Q: The target is UPF0173 metal-dependent hydrolase Caur_2542 from Chloroflexus aurantiacus: MATLGRNVTITLIGHGTFHLTTPEGRNILIDAWVDGNPVCPEPWKARVRENLAAIFVTHGHFDHIADLVDLARETGATVVCQYDMVPYLEGEGIPAAQLVGFNKGGTVTVADVRATMTTAHHSSTIYENGQIINLGTAAGYVLRFSNGFTVYHTGDTCVTMDMQIIGELYRPDLVILPIGDHFTMDPRQAAYALKLIGAKYAIPEHYGTFPILTGTPEALIEHCREFGVTTEVIALKPGESVS

The starting binder is an antibody Fv: VH: EVQLVQSGAEVKKPGESLRISCKGSGYSFTSYYMHWVRQAPGQGLEWMGGINPSGGSTGYNQKFQGRVTISADKSISTAYLQWSSLKASDTAMYYCARLGYDFRGAFYFDYWGQGTLVTVSS VL: AIQLTQSPSSLSASVGDRVTITCSATQSVKWMHWYLQKPGQSPQLLIYLGSNRASGVPDRFSGSGSGTDFTLKISRVEAEDVGVYYCMQAWRYPYTFGQGTKVEIK

Here is the predicted structure of the unmutated complex.
């Protein structure tokens, strides 16, 4: 298992939900599919709630936000999201004082994390009472920790040239990106995304949870060789951590 | 046509081991989770657990954790439910059921096997 | 675990009657599913995603509800509708069924 050595612990909760402990010991979550997530280990259902400072939300699909309102109300965590999600989430019962809405290109500081919202090319909707509710556009995040360690979470997306710009501006140490195909990048597209970004480490996500998501870390590694990409792929199992 | 065909009825004594099977056909076996549901005589339905046959990952109802093992052999499109040591209280009908899904956030059992009656008596 | 309680636990109806079965959950669930187990048969999917009829299910069956309270209705019951009806949730682990509602005809 690779060692990051930067006082950041990254745990795959399952599918696209990640738990991070920052260098200053603060706990954050990226997305919120926990209690109903078929691959989330039982101990982590309680653990994600412990001293949770913030939840960063990439977009409004059920497999990313199903437990968001419950977690936010139970923990008091700050919810960080695209601005147009704020009125919806407030209406669902998250106190306004817990909501931090912003937009692509902006930077906010929450806990000890500087978060810049990036583009992601994906839909962001929720199905509720027979209606499709538009929750704005999907997003990614560049998370800069207090010690300079930088994580780029692409969100759900296709490969895009914006990733090259993000790589040049922020020089992320680690990228979290989807490889599942069908709704997001496949492994070959994701390997090309890693070429554009140039990070030292990558953690694949968003694969295998639904059988139609056929991408694998092995295929990603193979295509990294195809493109001469030297990024080290860290394939976490649900509940597994790297630090 | 999706079909789930289970192994035949079993009569066992307490302490014996048993493995029952469920063979799926008419669909891509690795494309759906396979689950097991138990029905004790005269009782309702009780979810036991399931397996993703693609990677072999399992999830169990805590009531059955450590009591049964769920496995699959994707090369023959077959899922298994196994006991290392049966009890009389394991007497029940056991169904396999395919877990259907809808990307609006729903999971449901869309196809069921015919059931395997397991009788455990001294 | 989310417990599901059905009401009534049994009923007897004449052909043509309206039948109503309720399912109450101890916690909110987004989707309720309904199954019918006819005598001597495996369960079969009847209603999924709260209100969608499975393939081949007649339009006399309807489902409704949200949150913690869900309802299955048979607008005009027929002799073939005999069996035990179960509500089921798979919104949170562990997946759970209601205790069942036995429907007898005549």
């Amino acid at each position: 298992m690779a060692t990051l050595g930067r006082n950041v612990t990254i745990t795959l909760i399952g599918h696209g939900t990640f738990h991070l402990t920052t260098p200053e010991g603060r706990n954050i979550l990226i997305d919120a599919w926990v209690d109903g997530n078929p691959v989330c280990p039982e101990p982590w259902k309680a653990r994600v709630r412990e001293n949770l400072a913030a939840i960063f939300v990439t977009h409004g699909h059920f497999d990313h936000i199903a437990d968001l309102v419950d977690l936010a109300r139970e923990t008091g965590a700050t919810v960080v999201c695209q601005y147009d999600m704020v009125p919806y989430l407030e209406g669902e019962g998250i106190p306004a004082a817990q909501l931090v809405g912003f937009n692509k290109g902006g930077t906010v500081t929450v806990a000890d994390v500087r978060a810049t919202m990036t583009t992601a090319h994906h839909s962001s909707t929720i199905y509720e009472n027979g209606q499709i509710i538009n929750l704005g556009t999907a997003a990614g995040y560049v998370l800069r920790f207090s010690n300079g360690f930088t994580v780029y979470h692409t969100g759900d997306t296709c490969v895009t040239m914006d990733m090259q710009i993000i790589g040049e501006l922020y020089r992320p140490d680690l990228v979290i990106l989807p490889i599942g195909d069908h709704f997001t990048m496949d492994p070959r597209q994701a390997a090309y995304a890693l070429k554009l970004i140039g990070a030292k480490y990558a953690i694949p996500e968003h694969y295998g949870t639904f059988p139609i998501l056929t991408g694998t870390p092995e295929a990603l590694i193979e295509h990294c060789r195809e493109f001469g990409v030297t990024t080290e792929v860290i394939a976490l199992k649900p509940g597994e951590s790297v630090s | 046509e999706v079909q789930l065909v289970q192994s035949g009825a079993e009569v066992k004594k307490p302490g014996e081991s048993l493995r029952i099977s469920c063979k799926g056909s008419g669909y891509s076996f690795t494309s759906y989770y396979m689950h097991w549901v138990r029905q004790a005589p005269g009782q309702g339905l009780e979810w036991m657990g399931g397996i993703n046959p693609s990677g072999g990952s399992t999830g169990y109802n805590q009531k059955f954790q450590g009591r049964v093992t769920i496995s699959a052999d994707k090369s023959i499109s077959t899922a298994y439910l196994q006991w290392s040591s049966l009890k009389a209280s394991d007497t029940a009908m056991y169904y396999c059921a395919r877990l259907g899904y809808d990307f609006r956030g729903a999971f449901y059992f869309d196809y069921w096997g015919q059931g395997t009656l397991v009788t455990v008596s001294s | 675990a989310i417990q599901l309680t059905q009401s009534p636990s049994s009923l007897s109806a004449s052909v043509g009657d309206r039948v109503t079965i309720t399912c109450s959950a101890t916690q909110s669930v987004k989707w309720m599913h309904w199954y019918l187990q006819k005598p001597g048969q495996s369960p079969q999917l009847l209603i999924y995603l709260g209100s969608n009829r499975a393939s081949g299910v007649p339009d006399r069956f309807s489902g409704s509800g949200s949150g913690t309270d869900f309802t299955l209705k048979i607008s005009r019951v027929e002799a073939e509708d005999v069996g035990v009806y179960y509500c089921m949730q798979a919104w949170r682990y562990p997946y759970t069924f209601g205790q069942g509602t036995k429907v007898e005809i005549k």

Where do they meet?

A: Every structure and outcome here is a computer prediction, with nothing measured at the bench. Numbering is sequential along each chain; H: and L: mark the binder's heavy and light chains, and target residues have no prefix.

The site is mostly loops. In CDR-H3, H:Phe103 and H:Phe107 lie against an aromatic patch of Trp33, Phe183 and Phe210, while H:Arg104 holds Tyr127. H:Asn52 hydrogen-bonds to the backbone of Gly208. In the light chain, L:Trp91 rests on Ala66, L:Tyr93 meets Pro38, and L:Arg92 forms salt bridges with Asp35, Asp67 and Asp70. Each round is compared with the baseline, the best design so far.

Q: What does H:Ala106Val do?

A: Predicted binding is reduced, so the baseline stays. This CDR-H3 alanine has no steady target contact, and with valine the antibody cannot be placed reliably. A beta-branched side chain may disturb the loop's shape, but the contacts offer no explanation.

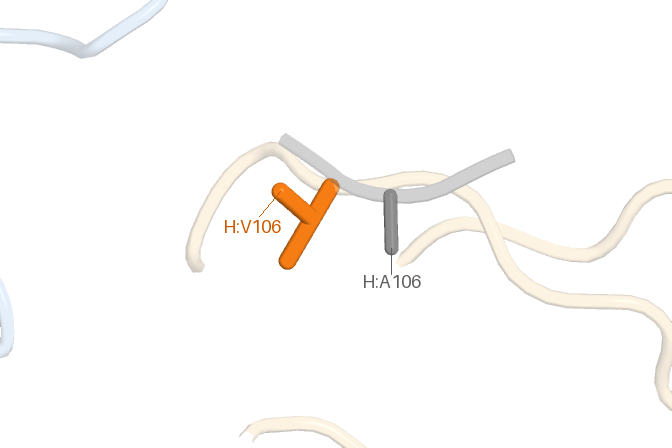
H:Ala106Val is shown with the old side chain gray and the new one orange; target residues, blue in close-ups, are too distant to appear. Only one of the repeated predictions is pictured each time, with dashes for its possible hydrogen bonds; a bond that most other predictions lack is treated as absent in the text.

Q: How about H:Tyr32Arg/H:Tyr101Phe/H:Phe103Met/H:Gly105Tyr/L:Arg92Thr?

A: That design is predicted to bind more weakly and is dropped. Its pose is uncertain, leaving only the old contacts as clues. Methionine removes the ring that lay on Phe183 and Phe210, and threonine cannot replace arginine's salt bridges to the aspartates. Tyrosine adds bulk where glycine grazed Phe62, while the two replaced tyrosines only brushed the Pro211 region. Any of these changes could contribute.

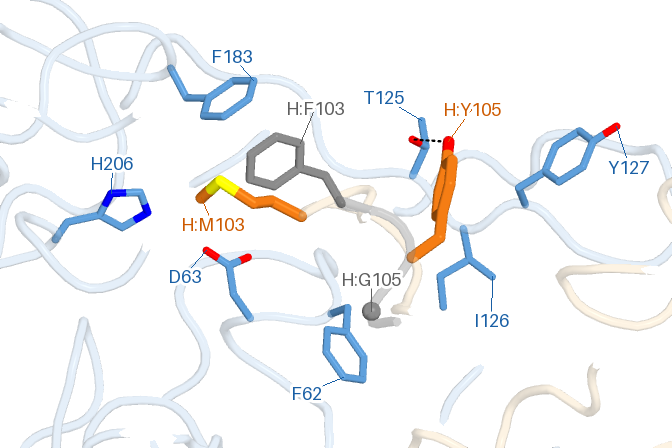
H:Phe103Met/H:Gly105Tyr appears among target residues including Phe62, Tyr127 and Phe183.

Q: What happens with H:Ser31Leu/H:Phe107Trp/L:Lys30Tyr?

A: Predicted affinity is lower, and the starting design remains the baseline. Before the mutations, H:Ser31 skims Pro211, H:Phe107 sits against Trp33 and Phe210, and L:Lys30 hydrogen-bonds to the Tyr127 backbone. Afterwards there is no dependable pose. Tryptophan might crowd the aromatic patch, though its effect is not separated from the others.

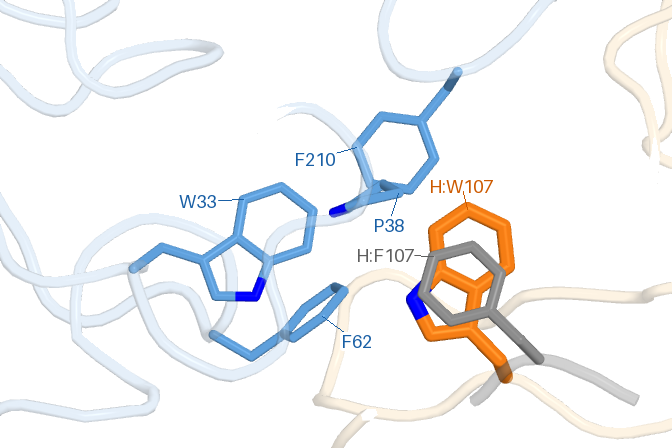
H:Phe107Trp is drawn with the target's Trp33, Pro38, Phe62 and Phe210.

Q: And H:Ser31Asp/H:Leu99Phe/H:Ala106Pro/L:Ser28Lys/L:Ser55Thr?

A: This design is predicted to bind far more tightly, and all five mutations enter the baseline. H:Asp31 rests against Ile212, where serine only grazed Pro211. H:Pro106 reaches Phe62 and Phe210, which alanine did not, and L:Lys28 just reaches Asp70. Positions H:99 and L:55 still lack stable contacts.

The pose also shifts. H:Tyr33 settles on Thr209, H:Asn52 meets Pro211, and H:Phe103 leaves Phe183 and Phe210 for Tyr127, whose backbone loses its hydrogen bond with L:Lys30. Proline's ring suits aromatic faces and may fix a loop shape that valine cannot, but the gain belongs to the whole set.

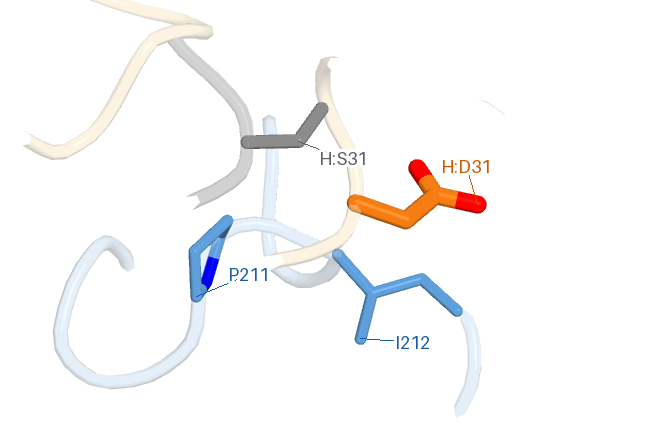
H:Ser31Asp is shown beside the target's Pro211 and Ile212.

Q: What comes of H:Ser54Tyr/H:Gly55Ser in CDR-H2?

A: Predicted binding is improved, and both are kept. H:Ser54 had only glancing contact with Pro211 and Thr214, whereas tyrosine lies against Thr214. Position H:55 makes no lasting contact either way. The larger ring plausibly covers more surface, although replacing a flexible glycine could also steady the loop.

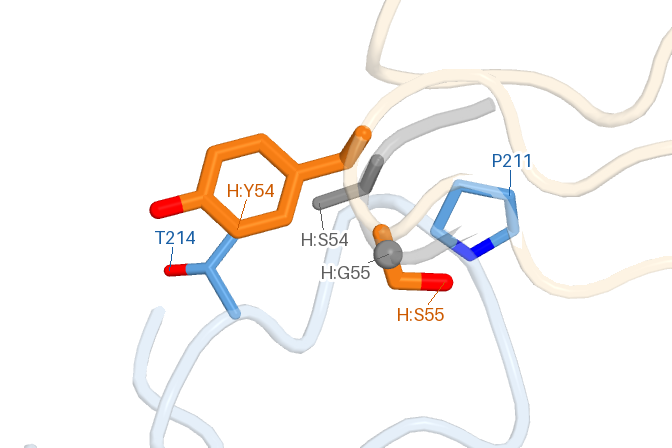
H:Ser54Tyr/H:Gly55Ser appears with the target's Pro211 and Thr214.

Q: What about H:Asp31Phe?

A: Predicted affinity is about the same, so aspartate stays. Both side chains lean on Ile212 from CDR-H1. Since an acid and an aromatic ring fare alike, this contact appears not to depend on charge.

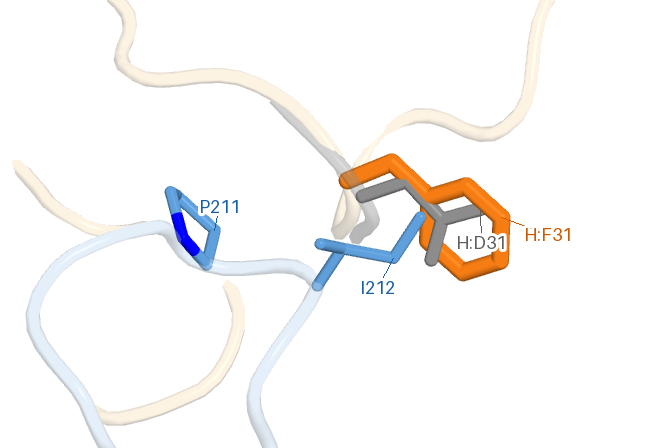
H:Asp31Phe is drawn next to the target's Pro211 and Ile212.

Q: How does H:Ser28Thr/H:Tyr54Asn fare?

A: Predicted binding is essentially unchanged, and the baseline holds. Neither residue at H:28 engages the target. H:Asn54 only brushes Pro211 and Thr214, and H:Phe107 loses contact with Trp33. That weakens the idea that the tyrosine ring alone explains the earlier CDR-H2 gain.

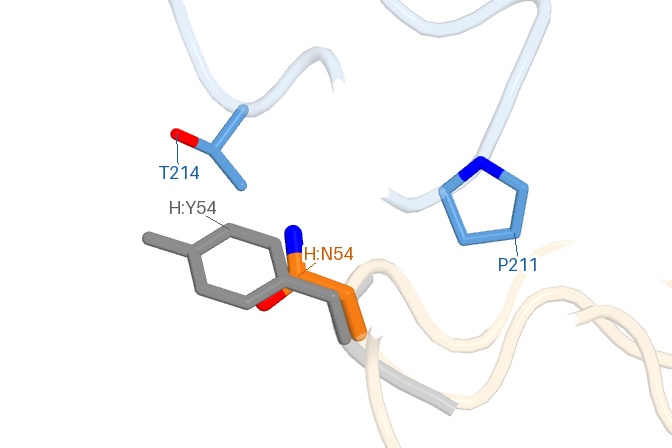
H:Tyr54Asn is shown near the target's Pro211 and Thr214.

Q: And a round with H:Ser28Thr/H:Ser57Asp/H:Phe99Leu?

A: By the model, it is about as likely to bind, and it is not adopted. None of these positions has a steady target contact before or after. Elsewhere, H:Phe107 leaves Trp33, and two light-chain contacts present in the baseline disappear: the L:Lys28 salt bridge to Asp70 and the packing of L:Lys30 on Ala66. Those losses carry no evident net cost.

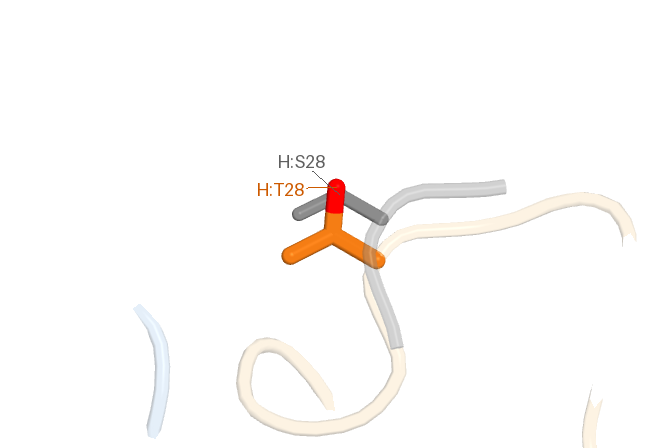
H:Ser28Thr is shown with no target residue close enough to draw.

Q: What about H:Ser28Thr/H:Gly59Lys/H:Phe99Leu?

A: Predicted affinity is slightly higher, making this the baseline and restoring the original H:Leu99. Again, neither the old nor the new residues engage the target. L:Tyr93 regains its contact with Pro38, while H:Phe107 loses Trp33. H:Lys59 is what is new since the previous round, but any effect it has seems indirect.

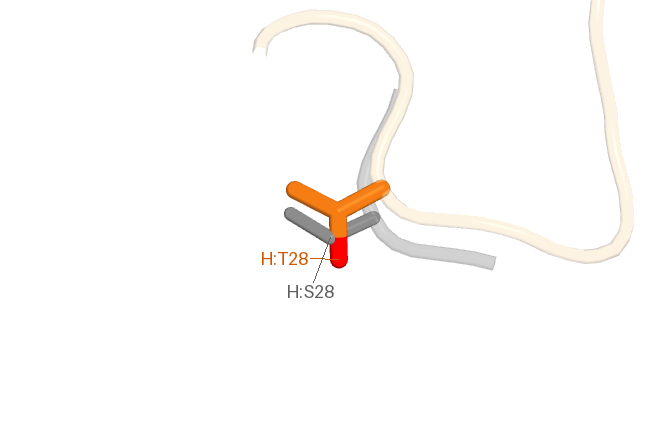
H:Ser28Thr appears in this combination, again with no target residue in range.

Q: What does L:Tyr93Arg do?

A: It leaves predicted binding about level, so tyrosine stays in CDR-L3. Arginine keeps the packing on Pro38 and adds a hydrogen bond to its backbone. H:Phe103 picks up Ile132 and L:Asn52 hydrogen-bonds to Tyr127, but H:Tyr33 no longer rests on Thr209 and L:Lys30 loses its hydrogen bond to the Ala66 backbone. The gains and losses may cancel.

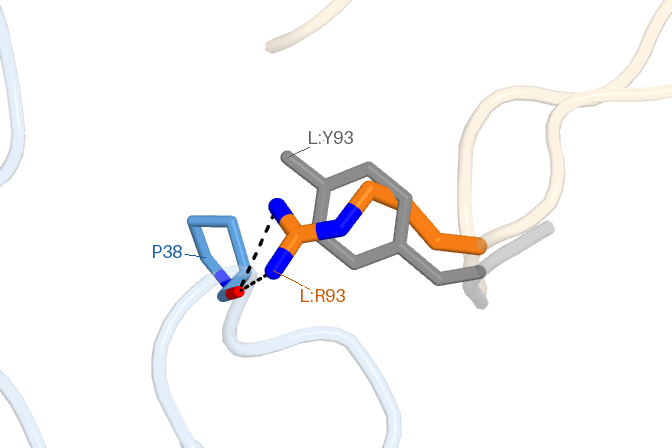
L:Tyr93Arg is drawn with the target's Pro38.

Q: How about H:Thr28Ser/H:Ser57Glu?

A: Predicted affinity hardly moves, and neither is kept. Both positions lack stable target contacts before and after, which may be why losing a methyl group and adding a charge matter so little.

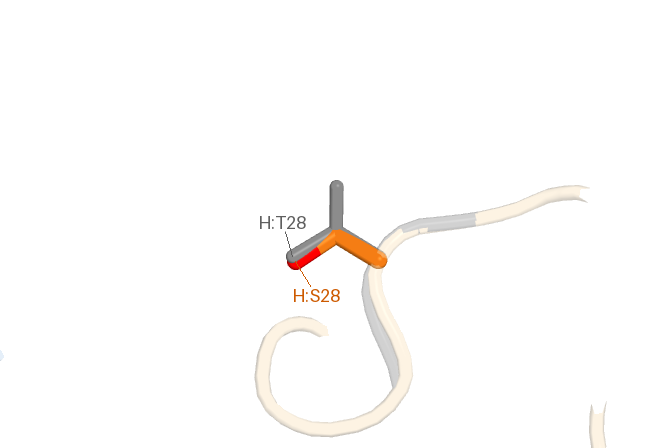
H:Thr28Ser is shown without any target residue near enough to include.

Q: What happens with H:Tyr54Asn/H:Ser57Asp?

A: The design is predicted to bind about as tightly, so the baseline stands. Asparagine again trades tyrosine's packing on Thr214 for light contact with Pro211 and Thr214, and H:Asp57, like serine, finds no partner. This edge of the interface seems tolerant.

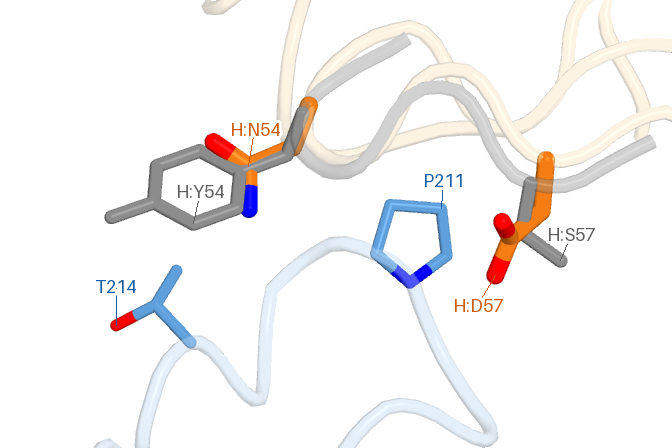
H:Tyr54Asn/H:Ser57Asp appears alongside the target's Pro211 and Thr214.

Q: And H:Ser57Asp alone?

A: Predicted binding is effectively unchanged, and serine stays. Neither side chain holds the target, suggesting that a negative charge at this CDR-H2 position has little to attract or repel.

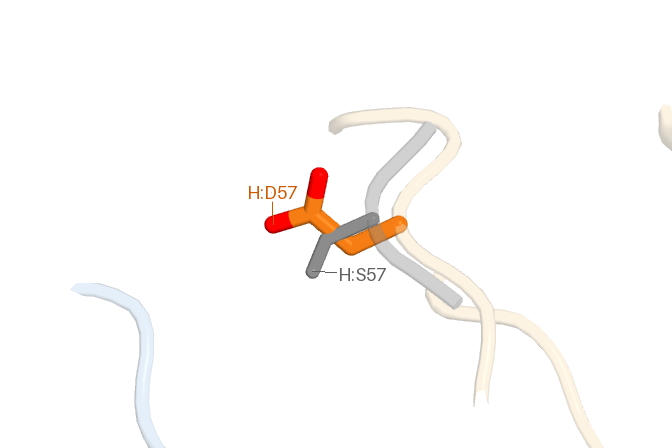
H:Ser57Asp is shown with no target residue within drawing distance.

Q: What does H:Asn52Trp/H:Arg104Glu do?

A: By the model, the antibody is far less likely to bind, and the pair is rejected. In the baseline, H:Asn52 lies against Pro211 and H:Arg104 against Tyr127; the mutant has no trustworthy pose. Tryptophan may be too bulky beside the proline, and glutamate is shorter than arginine and lacks the positive charge that suits an aromatic face. Either or both could be responsible.

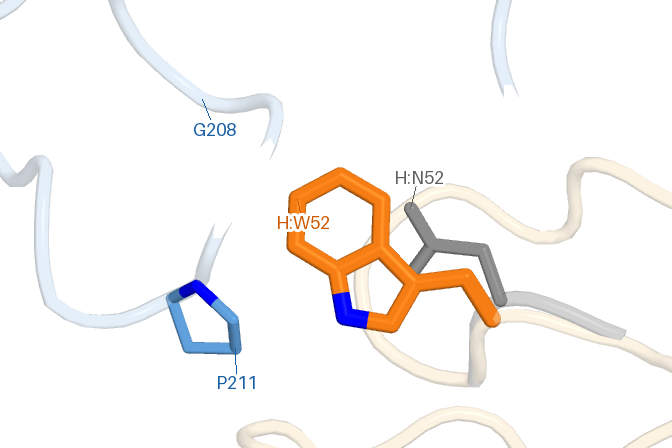
H:Asn52Trp is shown near the target's Gly208 and Pro211, with the old binder laid onto the new pose.

Q: Which design is best overall?

A: The baseline set by H:Ser28Thr/H:Gly59Lys/H:Phe99Leu, which has a confidently modelled interface and far higher predicted affinity than the start. Altogether it carries H:Ser28Thr/H:Ser31Asp/H:Ser54Tyr/H:Gly55Ser/H:Gly59Lys/H:Ala106Pro/L:Ser28Lys/L:Ser55Thr.

Its sequence is: VH: EVQLVQSGAEVKKPGESLRISCKGSGYTFTDYYMHWVRQAPGQGLEWMGGINPYSGSTKYNQKFQGRVTISADKSISTAYLQWSSLKASDTAMYYCARLGYDFRGPFYFDYWGQGTLVTVSS VL: AIQLTQSPSSLSASVGDRVTITCSATQKVKWMHWYLQKPGQSPQLLIYLGSNRATGVPDRFSGSGSGTDFTLKISRVEAEDVGVYYCMQAWRYPYTFGQGTKVEIK

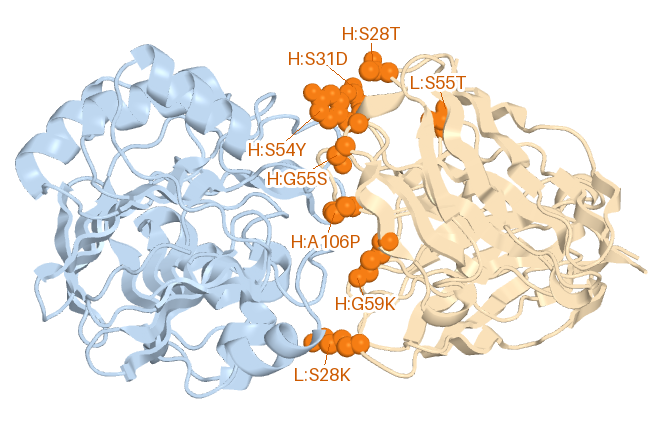
The whole final complex shows the target in pale blue and the binder in pale orange, with side chains that differ from the start as orange spheres.

Q: So what does this target want from a binder?

A: The predictions favor rings against its hydrophobic loops: H:Pro106 on Phe62, H:Tyr101 and H:Phe107 on Phe210, and H:Phe103 with the long H:Arg104 side chain on Tyr127. Pro211 is met by H:Tyr33, H:Pro53 and a compact H:Asn52, with H:Tyr33 also hydrogen-bonding to the Thr209 backbone.

On the acidic side, they favor an aromatic L:Trp91 across Asp35, Gly36, Ala66 and Asp67, surrounded by basic residues. L:Lys28 pairs with Asp70, L:Lys30 reaches the Ala66 backbone, and L:Arg92 pairs with Glu42 despite the like charge of nearby Lys45. Most of these roles are inferred from contacts rather than single mutations.

Positions H:28, H:31, H:54, H:57 and L:93 tolerate the alternatives tried once this pose is established. The predictions argue against valine at H:106 and, less certainly because the mutations came in groups, against extra bulk at H:52, H:105 or H:107 and replacing H:Phe103, H:Arg104 or L:Arg92.